A minibinder against a hemerythrin-like protein from Magnetospirillum

The target was the hemerythrin-like domain-containing protein of Magnetospirillum sp. UT-4, possibly a single domain of it: MSSTMLKRLAFLPSFALGIDDIDSDHRMLIELSNRIADAIDRSDYADCEALFDTFIANCAAHFEREEVHLRASRYPQAELHARQHAELLERARGTRSYCSERLLYDQAGECYGKLIDFLVADILRADVYFKSHIEATGYQKG

The starting design was a 92-residue minibinder: GIGDMEAKNEEEAIEAVKEVIEELREKMPDNKKIQELLEDLQKLADNPEKYSLKIILMQIGLVERLAKQGDPEIGKLVKIFYDKFEEFIKKQ

Structure prediction before any mutation:
Amino acid sequence: MSSTMLKRLAFLPSFALGIDDIDSDHRMLIELSNRIADAIDRSDYADCEALFDTFIANCAAHFEREEVHLRASRYPQAELHARQHAELLERARGTRSYCSERLLYDQAGECYGKLIDFLVADILRADVYFKSHIEATGYQKG
Amino acid sequence: GIGDMEAKNEEEAIEAVKEVIEELREKMPDNKKIQELLEDLQKLADNPEKYSLKIILMQIGLVERLAKQGDPEIGKLVKIFYDKFEEFIKKQ
């Protein structure tokens, strides 16, 4: 039966870039997003808030690691990608501020939706072209 | 066809995704990479109560990009479906 419980994400084989630390980052971010949904479903909003902060911090670390790979692989759009990462972090901080009170109440679901949009559209989907570059060049973390 | 999506609710939207999967299996049977993407999309569509429609939308986008490399006309139809599915999500 369809439920009002929050929907989850899965790490699918389609998402793997073949770079171990980046794929591990993506798996961890997906796991964190699902843990946020779990916390909301059980009304543990303090845990939800802490997990959301952890998610944002891990995004920043992930972007730094990814930028090393973008440059090392000579990805043509590496500098554009890095600028997009900086813009994404600014937006994530703004979203965190918007959500500061909402994460403590029954409004946390709205913030989960924004986090899912960010993870899917701005992290996972943004790497589709980088994946194509990796496949074409054979780049791997050495 | 693939570009023909009308859905009033999530159940109908998921059925439309399943129809697109079957049509692409028939239209691109020899493209192993597409079949792998469709297998992943099938897993999502088979668990609609568990997985976000947004991850389904992302997977459709992966299918569209690869499909248009092999057959631009099929790619266009998948793009039309993608846009309609995205509009459905926004109205929810």

The site joined two parts of the target: an N-terminal stretch from K7 to F15, running from loop into helix, and a helical surface bearing D117, V120, L124, R125 and V128. The binder's third helix lay across both, setting I55, M58 and L62 against a hydrophobic patch around target F15. The loop before that helix made backbone hydrogen bonds with target R8, and the second helix covered target L12 to S14. However plausible they look, all the structures and binding effects here were computed, and none was measured.

The first candidate carried E10M in the binder's first helix, and it was predicted to bind less strongly than the starting design. E10 had formed a salt bridge with target K7, whereas the neutral methionine only grazed that lysine. Losing the charge pair probably explained the decline, and E10 was kept.

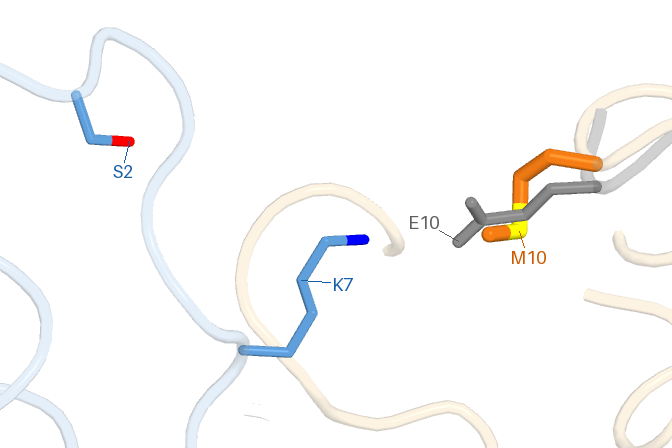
E10M beside target S2 and K7, with the old side chain gray, the new one orange and target residues blue. In every panel, a dashed line is a polar contact in that particular model; the discussion ignores those that don't recur across predictions.

Next came I55L in the third helix, and the modelled interaction gained strength over the start. Both side chains packed against target L9 and F15. Nearby, binder Q59 picked up target L12, while binder L62 let go of F15. Leucine branches farther from the backbone than isoleucine, which may have let the same volume settle more comfortably into the patch. This candidate became the current lead.

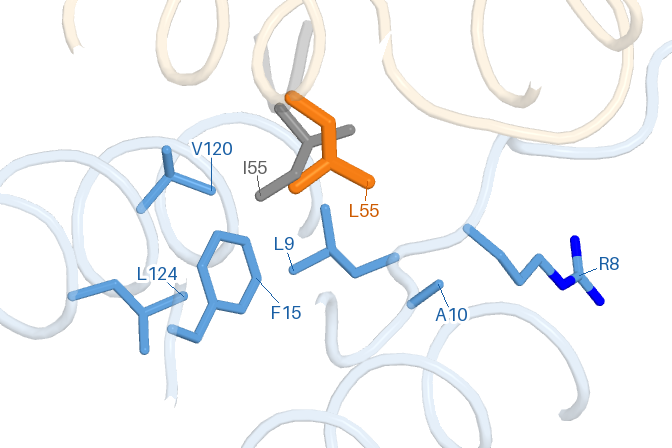
I55L among target L9, A10, F15, V120 and L124.

Following E10W, D40F, P48K and K50Q, the target was expected to be bound far worse than by the current lead. No reliable placement of the binder emerged, so there were no new contacts to read. The swaps removed the salt bridge to target K7 and put a bulky ring where binder D40 had rested against target L12 and P13. Either could have hurt, and the set was dropped.

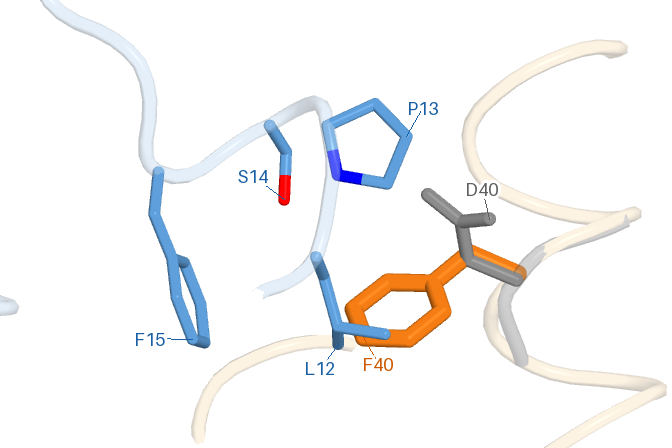
D40F laid onto the earlier design's pose, near target L12, P13, S14 and F15.

Owing to L44V, S52I, L55W and M58I, the computed complex weakened greatly. In the binder's loop, I52 traded the backbone bond to target R8 for packing on K7, L9 and I116. W55 reached target V120 and bonded to the A10 backbone, but I58 lost F15 and R125, and binder Y82 lost its hydrogen bond to R125. The large indole may have pushed the surfaces out of register, although its effect was not isolated.

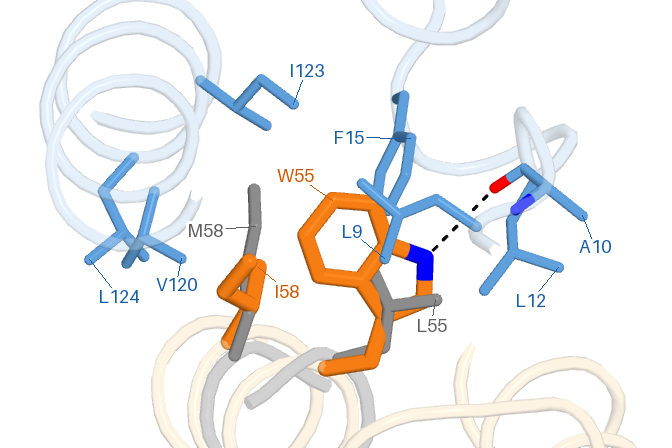
L55W and M58I with target L9, A10, F15, V120 and L124.

As for D40M, P48Q, L55I and R65S, predicted binding suffered badly, and the binder's position became uncertain. This set undid the earlier gain at 55, replaced D40 again and shortened R65, which had lain against target V128 and hydrogen-bonded to S132. The damage could not be divided among the swaps.

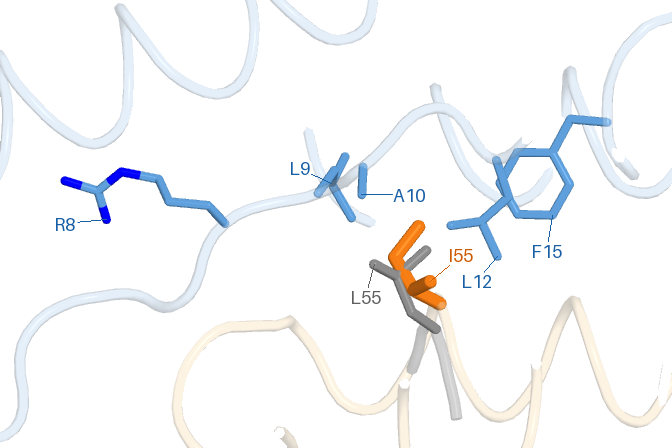
L55I near target R8, L9, A10, L12 and F15.

With L37M in its second helix, the modelled binder held the target about as firmly as before. Methionine packed on target S14, which leucine had only brushed, and binder L62 gained S14 and F15. However, M58 lost target R125 and Q59 lost target L12. The changes apparently cancelled, and the current lead stood.

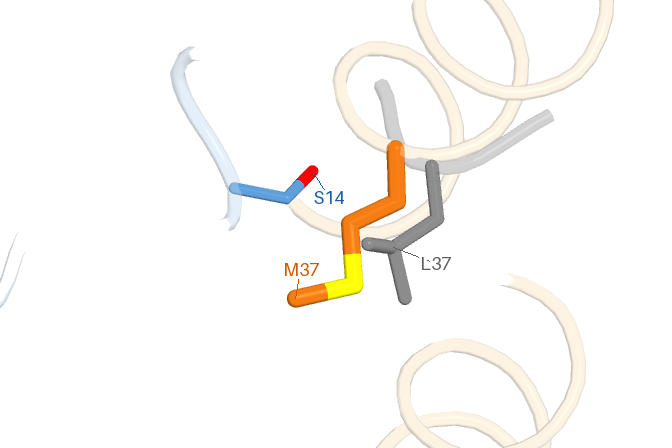
L37M beside target S14.

The E36N candidate seemed, in the prediction, to bind about as strongly as the current lead. Neither side chain at this second-helix position made lasting contact with the target, so the lost charge probably mattered little. The swap was not kept.

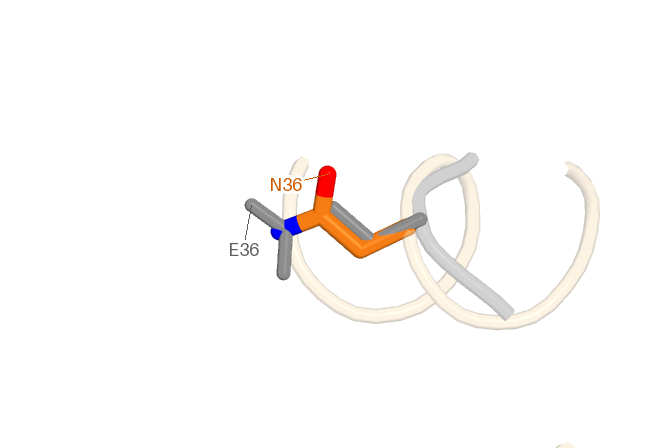
E36N, with no target residue close enough to be drawn.

The computed interaction of the M58Y candidate roughly kept the strength of the current lead. In the middle of the third helix, tyrosine preserved methionine's packing on target F15, V120, L124 and R125 and extended to V128. Binder L62 gained target S14, while Q59 lost L12. There was evidently room for a ring, but it brought no clear advantage alone, and the current lead was unchanged.

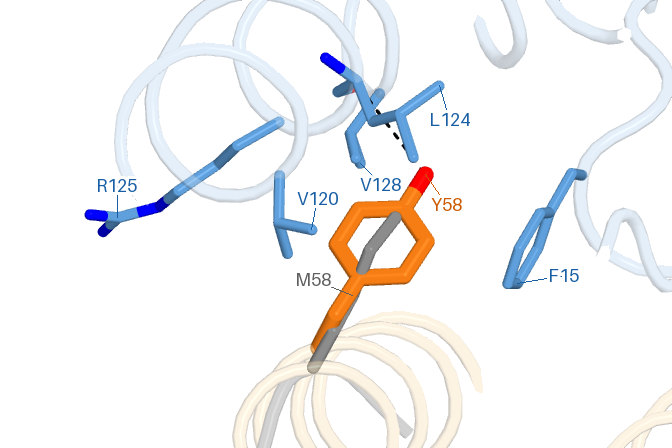
M58Y against target F15, V120, L124, R125 and V128.

After K33I, K54P, L55A and Q59R, the target was predicted to be bound far worse, with no dependable arrangement of the complex. Binder K54 had made a salt bridge with target D117, and proline can distort a helix. Alanine removed most of the side chain that had covered target L9 and F15, and arginine added bulk and charge where Q59 had bonded to S14. Any of these could have contributed.

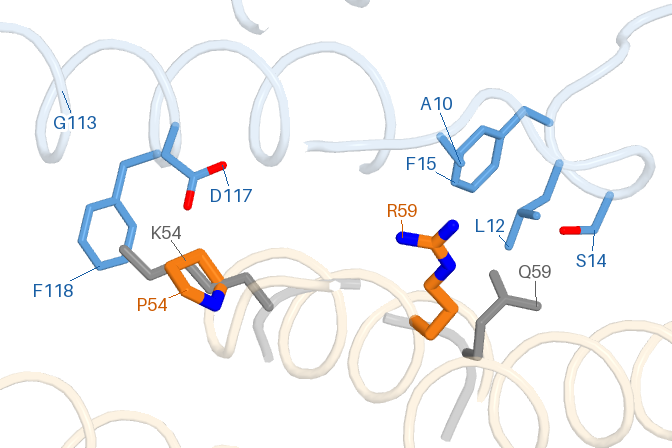
Q59R and K54P with target L12, S14, F15 and D117.

M28F left the modelled complex about as stable as before. The position lay in a binder loop, and neither methionine nor phenylalanine engaged the target consistently. The ring presumably had nothing to offer the interface from there, and it was not carried forward.

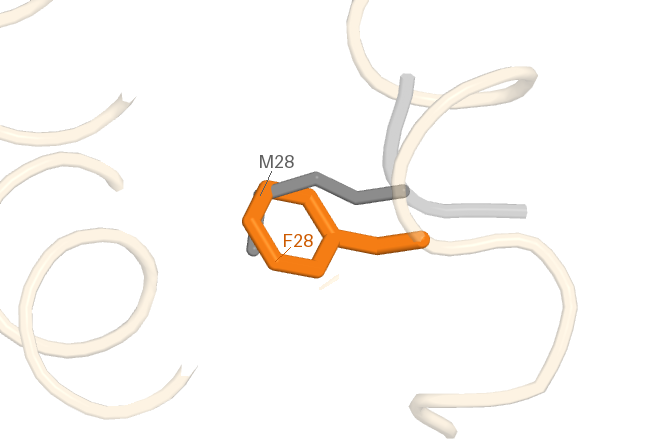
M28F, with no target residue within drawing range.

In the case of E49G, predicted binding was essentially unaffected. Both residues merely skimmed target K7. Within the same binder loop, P48 lost its backbone hydrogen bond to K7 while Y51 gained packing on target R8, which suggested a small rearrangement at little net cost. E49 stayed.

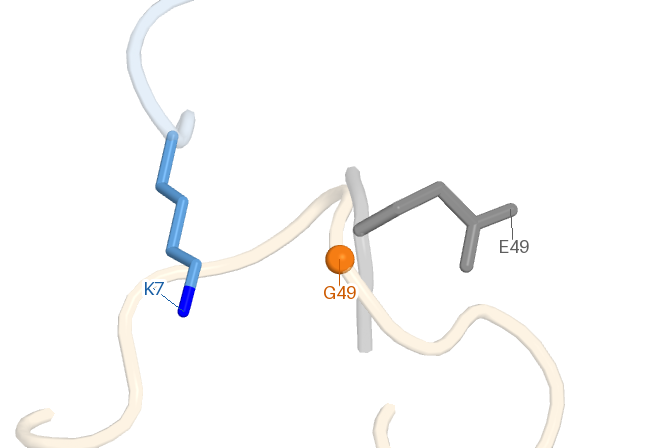
E49G beside target K7.

With D40H, Y51F, L53Q and Q59E, the binder was expected to hold the target less firmly. H40 kept target P13 but lost L12, and F51 kept A10 but lost L9. E59 still bonded to target S14, and position 53 stayed marginal. Binder K54 gained target V120, but M58 lost R125 and R65 lost V128. Thinner packing on both parts of the site was a reasonable explanation, and the set was discarded.

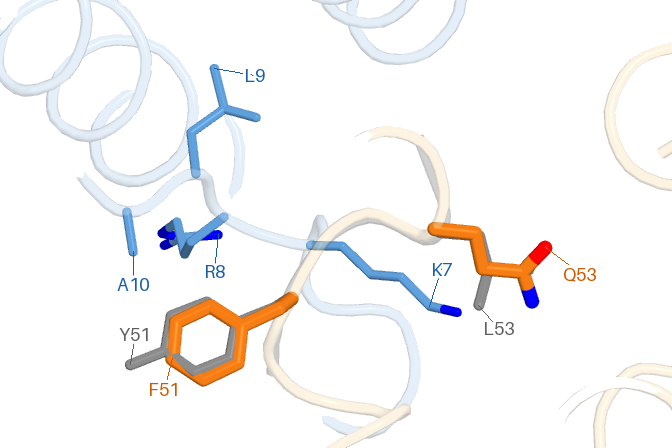
Y51F and L53Q along target K7, R8, L9 and A10.

The candidate with K50R, Y51F, L62D and Y82H appeared in the model to bind less strongly than the current lead. The loop contacts survived, with R50 keeping the backbone bond to target R8 and F51 covering L9 and A10. D62, however, gave up close packing on target V128, and H82 in the fourth helix lost the hydrogen bond to R125. These two were the likelier causes, since a carboxylate suits a hydrophobic surface poorly and histidine has less reach than tyrosine.

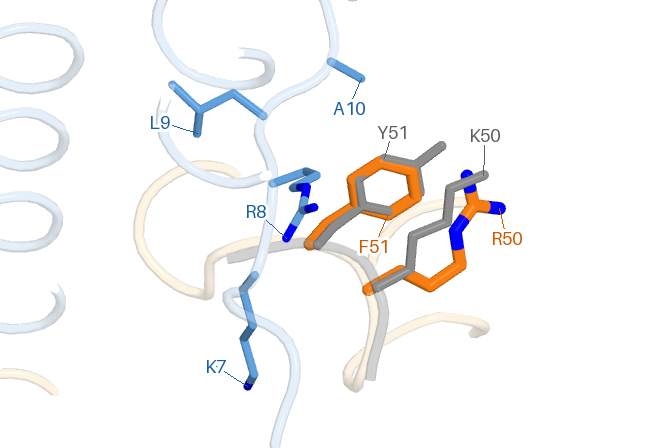
Y51F and K50R next to target K7, R8, L9 and A10.

The predicted interaction of the E49D candidate stayed close to the current lead in strength. The shorter acid, like the original, lay just at the edge of target K7. Together with the glycine result, this suggested that the side chain at 49 mattered little, and the swap was not adopted.

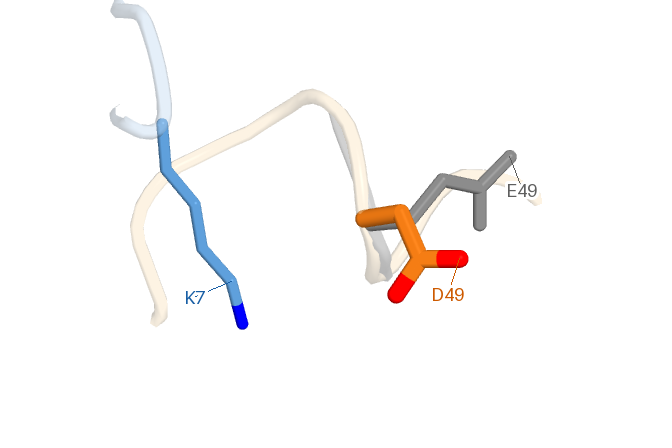
E49D beside target K7.

Following L37Q, S52A, K54I and M58Y, the target was expected to be bound better than by the current lead. I54 exchanged the salt bridge with target D117 for packing on V120, and Y58, one helical turn along, covered F15, V120, L124 and R125. A52 retained the backbone bond to target R8, and Q37 only brushed S14. Binder D40 and L62 gained packing on target S14, and K43 gained L12 as Q59 lost it.

A more continuous hydrophobic face on the third helix may have outweighed the lost charge pair. Since M58Y alone had been neutral, the gain seemed to need at least one of the other swaps. All four were carried forward as the new current lead.

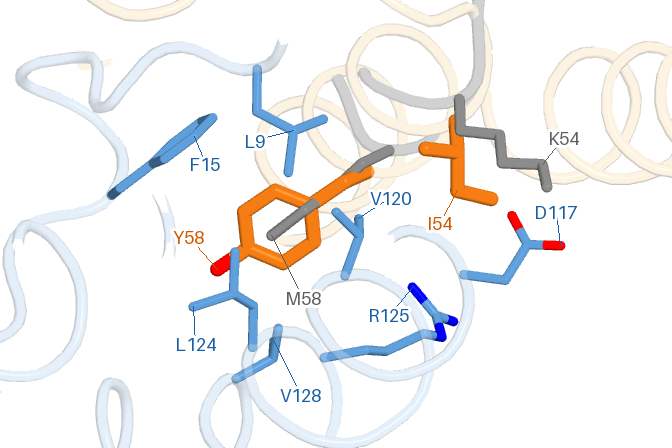
M58Y and K54I with target F15, D117, V120, L124 and R125.

Owing to L44I, L53F, L55I and Q59E, the modelled complex weakened sharply. The swapped positions kept their contacts, and E59 even added target L12. The visible loss was at binder D40, which left L12 and gave up its hydrogen bonds to the backbone and side chain of target S14. Because E59 also bonded to S14, repulsion between the two acids was one possible cause. The return to isoleucine at 55 probably added to the cost.

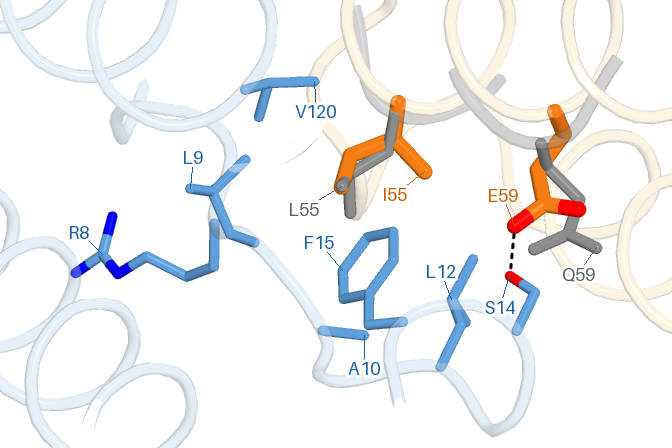
L55I and Q59E near target L9, L12, S14 and F15.

As for D40N, K50T, I54F and Y82F, computed binding suffered severely, and no trustworthy pose was found. Asparagine removed the charge from the group bonded to target S14, F82 lacked a hydroxyl to offer R125, and F54 put a larger side chain where isoleucine had met V120. Without new contacts to inspect, these remained only possible explanations.

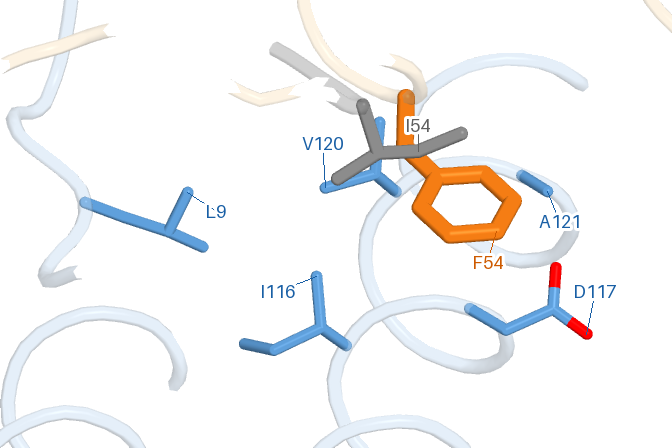
I54F with target L9, I116, D117, V120 and A121.

The best design overall carried L37Q, S52A, K54I, I55L and M58Y. It had a confidently modelled interface and was predicted to bind far better than the start.

Its sequence was: GIGDMEAKNEEEAIEAVKEVIEELREKMPDNKKIQEQLEDLQKLADNPEKYALILILYQIGLVERLAKQGDPEIGKLVKIFYDKFEEFIKKQ

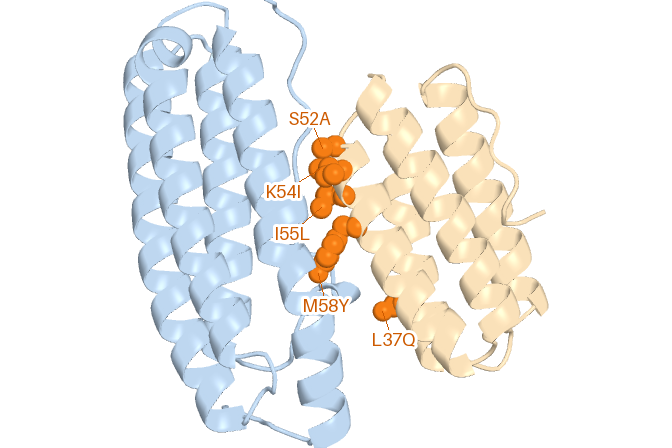
The whole final complex, with the target pale blue, the binder pale orange and side chains that differ from the start as orange spheres.

The predictions favored a binder with a hydrophobic third-helix face: leucine at 55 against target L9 and F15, tyrosine or methionine at 58 over F15, V120 and L124, and leucine at 62 by S14 and F15. Leucine at 55 was the only gain traced to a single swap, while isoleucine at 54, on target V120, was favored as part of a group.

Around that core, they favored an acid at binder position 10 for target K7, aspartate at 40 and glutamine at 59 for S14, and tyrosine at 82 for R125, though only the first was tested alone. The best design also kept its loop backbone paired with target R8, Y51 on L9 and A10, and L44 on L12, while R65 reached S132 and E135 despite the like charge of nearby K131. Single swaps at binder positions 28, 36, 37 and 49 made little difference. The predictions argued against losing the acid at 10 and, on the weaker evidence of grouped swaps, against replacing D40 or Y82, placing acids at 59 or 62, or making position 55 much larger or smaller than leucine.